User: The target is Immunity protein 63 of a polymorphic toxin system, from Actinoplanes.

Target sequence: MKQFRRDAGPGVSAYGLEVLQAEVARLAALIGAEQPAVLGFEPGDSHPYVEIDSDGVYHWKRAAPETDRATPARDDVLYWSFEAVTRAIAGHDDDRQLDLLRTLDPRWAERRAREQA

Starting minibinder: RVRLRLRIGGRERELEEGFSEFDEVVEEFGLSEDQQRALAYIIFAAYEGDPEERERTIREYSRELQ

Computed backbone of the complex, before any changes:
Amino acid sequence: MKQFRRDAGPGVSAYGLEVLQAEVARLAALIGAEQPAVLGFEPGDSHPYVEIDSDGVYHWKRAAPETDRATPARDDVLYWSFEAVTRAIAGHDDDRQLDLLRTLDPRWAERRAREQA
Amino acid sequence: RVRLRLRIGGRERELEEGFSEFDEVVEEFGLSEDQQRALAYIIFAAYEGDPEERERTIREYSRELQ
């Protein structure tokens, strides 16, 4: 029985996931990727997925290897997701990966370049 | 924690723990679905790392709550 929350909406976390899904879809289109391949919103074993806890902290997760990266920042979730998919697209071509990231967000290309250095 | 001072339905409301207070505010002010979305976006923006984007987002969606 949901007597105390009869008229409650979907909750704050649902709106946070809604924002993420819209951003992933928009950005994925810029590089010709499919949104589900970039970031899932339910557990799976072939893609990263995201959950938001009751404190608004994002958990970026993978099943293999088992990974849980916690962050309060939506930008981190997007970066990790698009770094992974751009790596998959570019293979071993670091310059191509950086160009793809730059198309999405120049700050992500800079972030990735620093990590490679 | 970031404190949020918002104008909702013509009244001032201060949030200390926005995520935990979301449902209470929704019930207290009878927020529409669009207003709930705006409030949630403001709460999430409070934790964004870019101060300018945070302020722009809060300003934009605060008007939806008035």
């Amino acid at each position: 029985m949901k007597q105390f929350r009869r008229d409650a909406g979907p909750g704050v976390s649902a709106y946070g996931l809604e924002v993420l899904q819209a951003e992933v879809a928009r950005l994925a289109a810029l590089i010709g990727a499919e949104q589900p391949a970039v970031l899932g919103f339910e557990p799976g074993d072939s893609h990263p997925y995201v959950e938001i806890d009751s404190d608004g902290v994002y958990h970026w997760k993978r099943a293999a290897p088992e990974t849980d990266r916690a962050t309060p920042a939506r930008d981190d979730v997007l970066y990790w997701s698009f770094e992974a998919v751009t790596r998959a697209i570019a293979g071993h071509d670091d310059d191509r990966q950086l160009d793809l990231l730059r198309t999405l967000d120049p700050r992500w290309a800079e972030r990735r370049a620093r990590e490679q250095a | 924690r970031v404190r949020l001072r918002l104008r909702i339905g013509g009244r001032e409301r201060e949030l200390e723990e926005g995520f935990s207070e979301f449902d209470e505010v929704v019930e207290e002010f009878g927020l529409s679905e669009d207003q709930q979305r705006a409030l949630a976006y403001i709460i999430f923006a409070a934790y964004e790392g870019d101060p300018e984007e945070r302020e722009r987002t809060i300003r934009e969606y605060s008007r939806e709550l008035q």

Every structure here, and every gain or loss in binding, is a computational estimate rather than a measurement.

How does the binder mutation E48S stack up against the starting design on predicted binding?

Expert: Far behind it. E48, in the binder's second helix, lies against target R74 and forms a salt bridge with it. With serine, no reliable binding pose emerges, which suggests that the starting design leans on that charge pair.

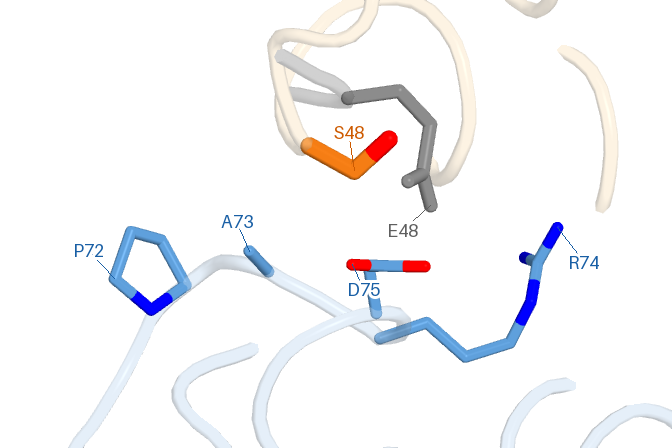
E48S overlaid on the earlier pose, with the old side chain gray, the new one orange, and target P72, A73, R74 and D75 blue. Dashes in these pictures mark polar contacts in a single prediction; the discussion ignores those that don't recur across predictions.

User: What does Y47H do to the modelled strength of the complex?

Expert: It strengthens it, making this candidate the best design so far. Either ring at this second-helix position only grazes target P72, but binder E48 gains a hydrogen bond to the backbone of target R74. The benefit may therefore be indirect.

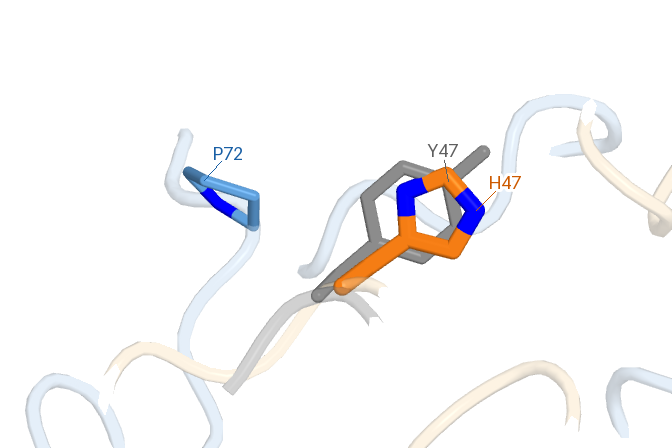
Y47H beside target P72.

User: For predicted binding, is Y41W an upgrade or a downgrade?

Expert: A large downgrade. Binder Y41, in the second helix, hydrogen-bonds to target E18 and rests against V19, whereas the tryptophan candidate cannot be placed with confidence. The missing hydroxyl or the bulkier ring could be responsible.

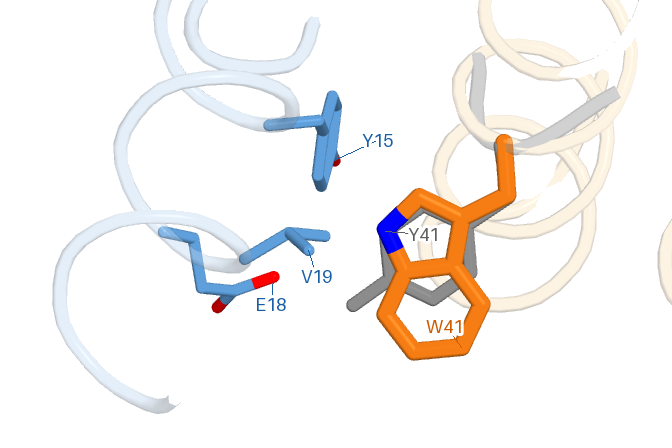
Y41W overlaid on the earlier pose, with target Y15, E18 and V19.

User: With Y47H in place, does E48S give better predicted affinity than the best design so far?

Expert: Yes, better affinity, and Y47H/E48S carries forward. Here binder E48 touches target A73 and R74 and bonds to the R74 backbone, but forms no salt bridge. Serine makes no lasting contact, so the contacts don't explain the gain. The same mutation can have opposite effects in different backgrounds.

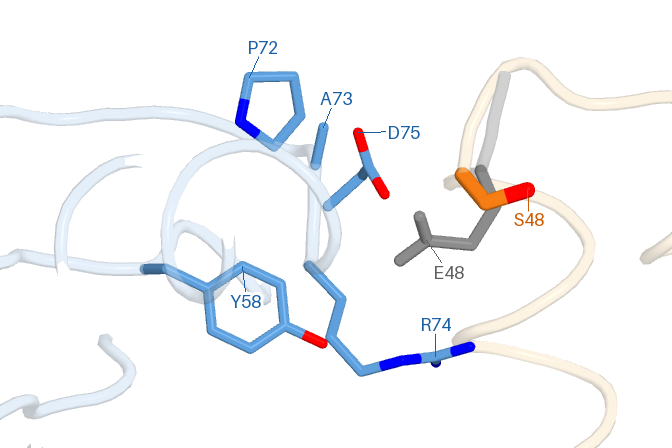
E48S with target Y58, P72, A73, R74 and D75.

User: Where does E53I stand against that design on computed binding?

Expert: Behind it. In that design, E53 in the binder's third helix forms a salt bridge with target R74. Uncharged isoleucine loses it, which probably outweighs a new contact between binder A40 and target V12.

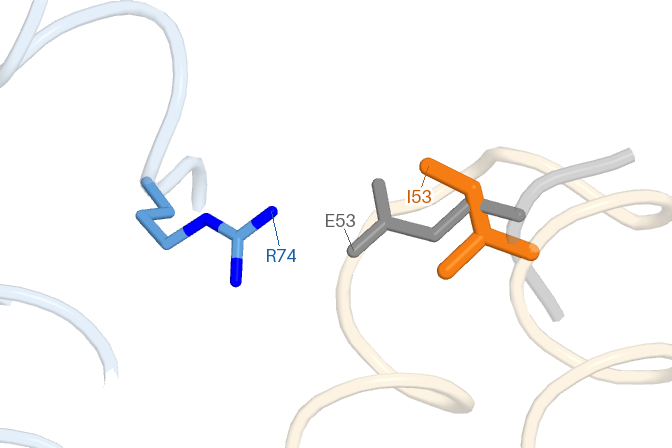
E53I beside target R74.

User: How does E17F affect the predicted strength of the complex?

Expert: It strengthens it, so E17F/Y47H/E48S becomes the best design so far. Binder E17, in a loop, has no stable partner, while phenylalanine lies against target D55. The backbone of binder E33 also gains a hydrogen bond to target Y15. Both contacts may help, as may removing a negative charge near D55.

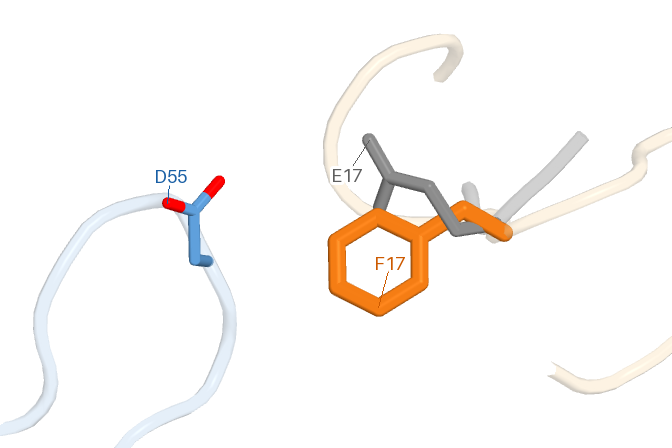
E17F beside target D55.

User: Is L15F expected to be an upgrade or a downgrade for binding?

Expert: A downgrade. Neither side chain at this position in the binder's second strand holds on to the target. However, binder F17 loses target D55 and binder F44 loses target Y58, so the larger residue may disturb how the binder presents them.

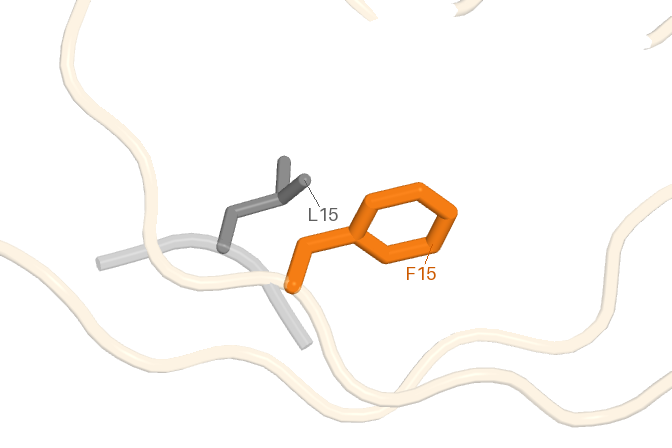
L15F, with no target residue close enough to be drawn.

User: Does E33T improve on the computed affinity of the best design so far?

Expert: No, it is much poorer. Binder E33, in the second helix, bonds through its backbone to target Y15. Threonine only brushes target D7, A8 and Y15, although binder Q36 gains a hydrogen bond to the D7 backbone. The mutation may move the binder's backbone out of position against Y15.

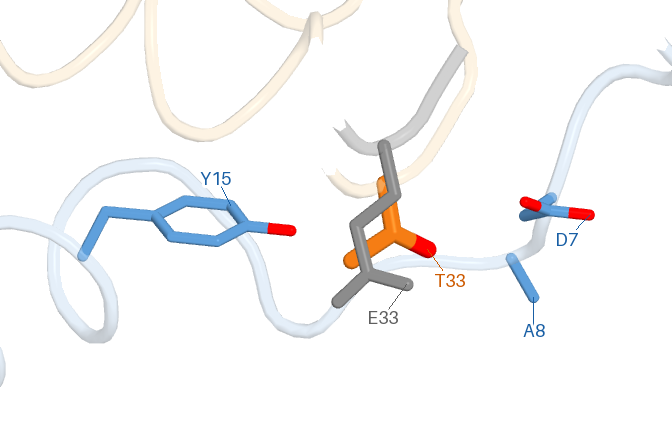
E33T with target D7, A8 and Y15.

User: How does Y41R compare with the best design so far on predicted binding?

Expert: It falls far behind. Binder Y41 now touches target Y15 as well as V19 and still bonds to E18. Arginine could in principle pair with that glutamate, yet no dependable pose results. Together with Y41W, this suggests that the site suits tyrosine's combination of ring and hydroxyl.

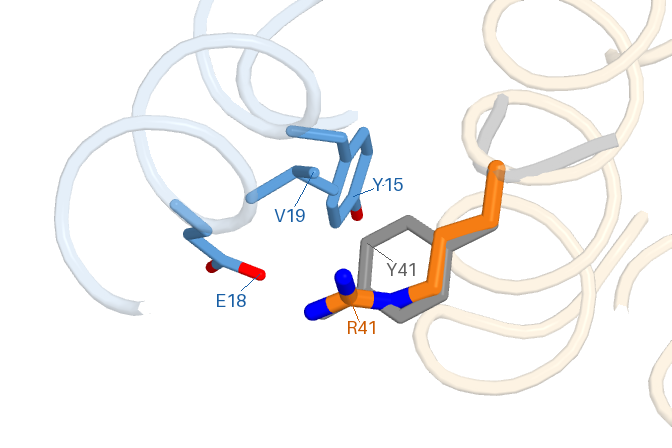
Y41R overlaid on the earlier pose, with target Y15, E18 and V19.

User: What does R37N do to the computed strength of the complex?

Expert: It weakens it greatly. R37, in the binder's second helix, lies against target Y15 and forms a salt bridge with E18. With asparagine the binding mode is uncertain, probably because a short, neutral side chain offers neither the reach nor the charge.

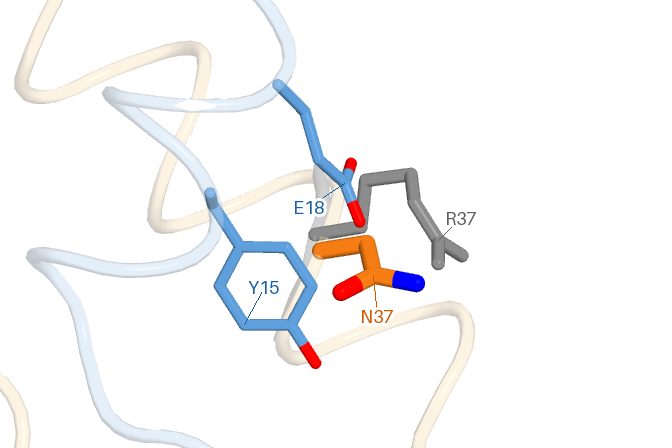
R37N overlaid on the earlier pose, with target Y15 and E18.

User: Is E33M an upgrade or a downgrade for modelled binding?

Expert: A steep downgrade. Methionine touches target G9 in place of the backbone bond to Y15, the binder shifts, and its R37 loses the salt bridge with target E18. Both replacements for E33 lose that backbone bond, so the side chain seems to influence how the helix sits.

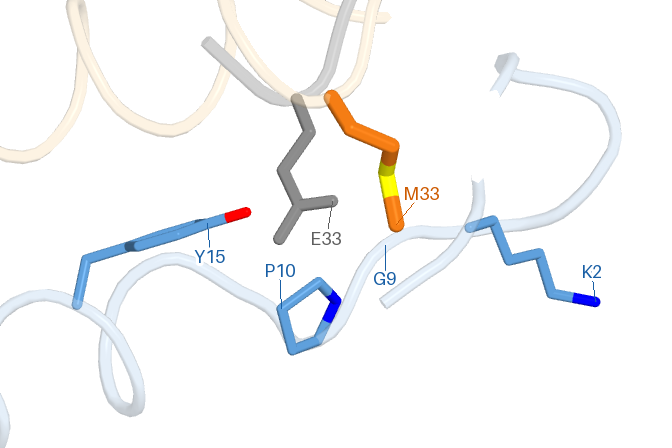
E33M with target K2, G9, P10 and Y15.

User: Does F19L give better predicted affinity than the best design so far?

Expert: No, far poorer. F19, in the binder's first helix, covers target V12, D55 and G56, and the leucine candidate has no convincing placement. Hydrophobicity alone appears insufficient. A flat ring may fit better against glycine, which leaves the backbone exposed.

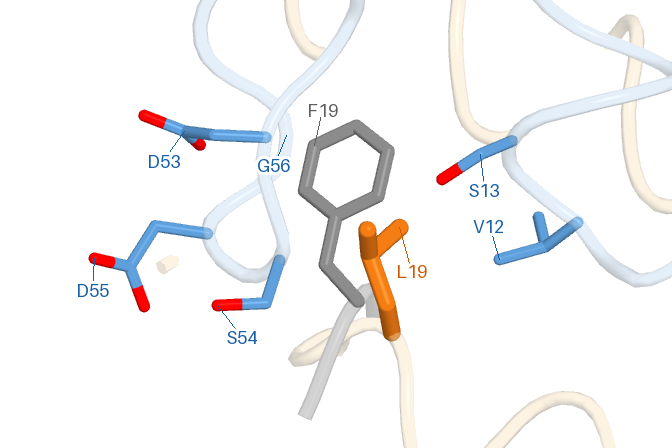
F19L with target V12, S13, D53, S54, D55 and G56.

User: And how does F19Q stack up on expected binding?

Expert: Far behind the best design so far. Replacing the ring that spans target V12, D55 and G56 again leaves the pose unresolved. Flexible, polar glutamine presumably cannot supply the same packing surface.

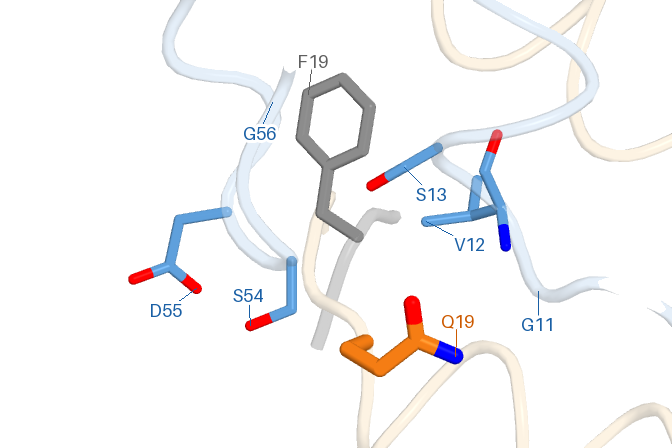
F19Q overlaid on the earlier pose, with target G11, V12, S13, S54, D55 and G56.

User: What effect does F17K have on the modelled strength of the complex?

Expert: It weakens it. Binder F17 rests on target D55, while lysine finds no steady partner despite its complementary charge. Since neither glutamate nor lysine holds this contact, packing seems to matter more here than charge.

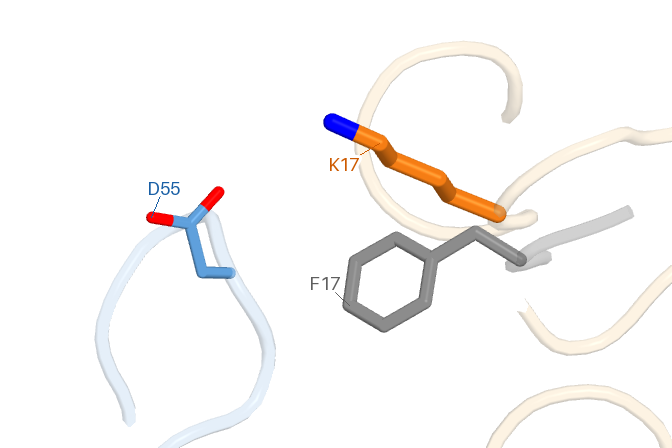
F17K beside target D55.

User: For predicted binding, is F22W a step up or down?

Expert: A long step down. F22, in the binder's first helix, touches target G11, V12 and Y15, and tryptophan loses G11. Binder F17 also loses target D55, and binder E33 its bond to Y15, despite a new salt bridge from binder D50 to target R107. The larger ring may unsettle a close fit.

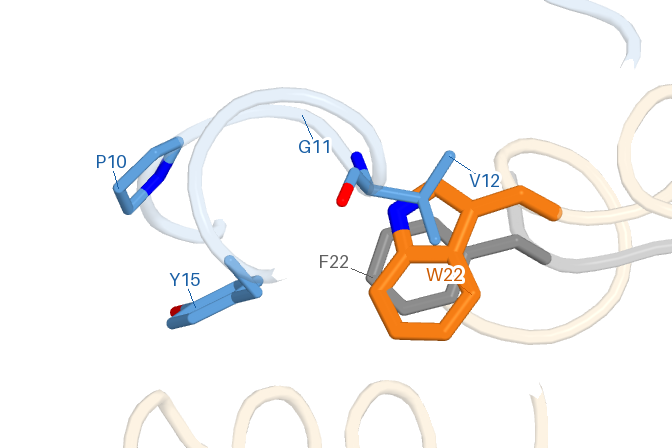
F22W with target P10, G11, V12 and Y15.

User: Is E53D computed to have better affinity than the best design so far?

Expert: No, much poorer. Aspartate keeps the charge, but the salt bridge with target R74 disappears and the binder changes position. Taken with E53I, this suggests that the position needs both glutamate's charge and its length.

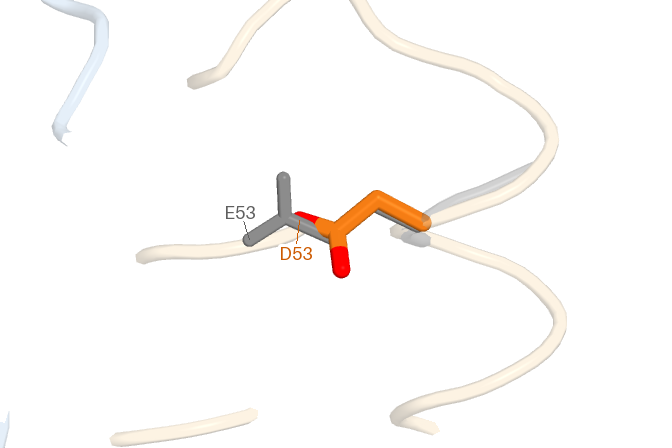
E53D with the old binder overlaid on the new pose and no target residue close enough to be drawn.

User: Where does A40L rank against the best design so far on predicted binding?

Expert: Far behind it. A40, in the binder's second helix, sits against target Y15, and leucine leaves no trustworthy pose. There is probably little room for more than alanine's methyl group.

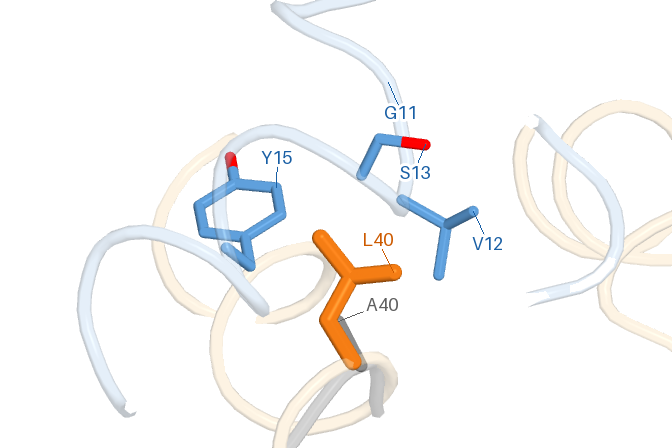
A40L overlaid on the earlier pose, with target G11, V12, S13 and Y15.

User: Which candidate is best overall?

Expert: E17F/Y47H/E48S, which is predicted to bind far better than the starting design and has a confidently modelled interface.

Its sequence is: RVRLRLRIGGRERELEFGFSEFDEVVEEFGLSEDQQRALAYIIFAAHSGDPEERERTIREYSRELQ

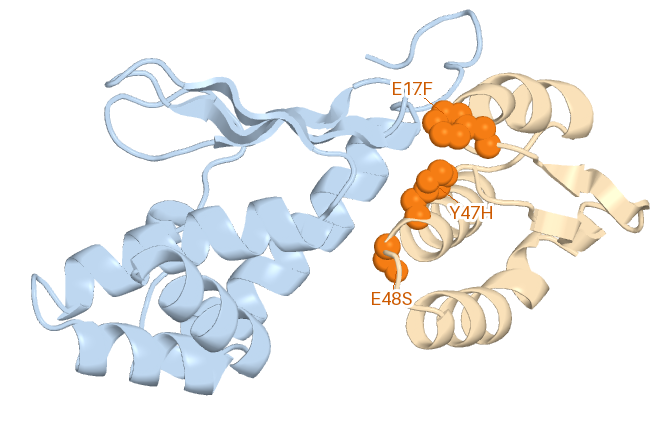
The whole final complex, with the target pale blue, the binder pale orange and the side chains changed by E17F/Y47H/E48S as orange spheres.

User: What does this target want from a binder?

Expert: The predictions favor closely fitted packing around the target helix bearing V12, Y15 and V19. On the binder, that means phenylalanine at 19 and 22, tyrosine at 41 and a small alanine at 40. Binder Q36 touches target Y15, and binder F44 spans target V12, G16, I52 and Y58, though no candidate tests either position. Phenylalanine at binder position 17 extends the packing onto target D55.

They also favor polar partners with enough reach: binder R37 and Y41 for target E18, and binder E53 for target R74. Glutamate at binder position 33 preserves the backbone bond to target Y15. Histidine is preferred to tyrosine at 47, and serine at 48 helps with H47 present but hurts in the starting design.

The predictions argue against extra bulk at binder positions 15, 22, 40 and 41, removing the rings at 17, 19 or 41, replacing E33, and shortening or neutralizing the charged side chains at 37 and 53.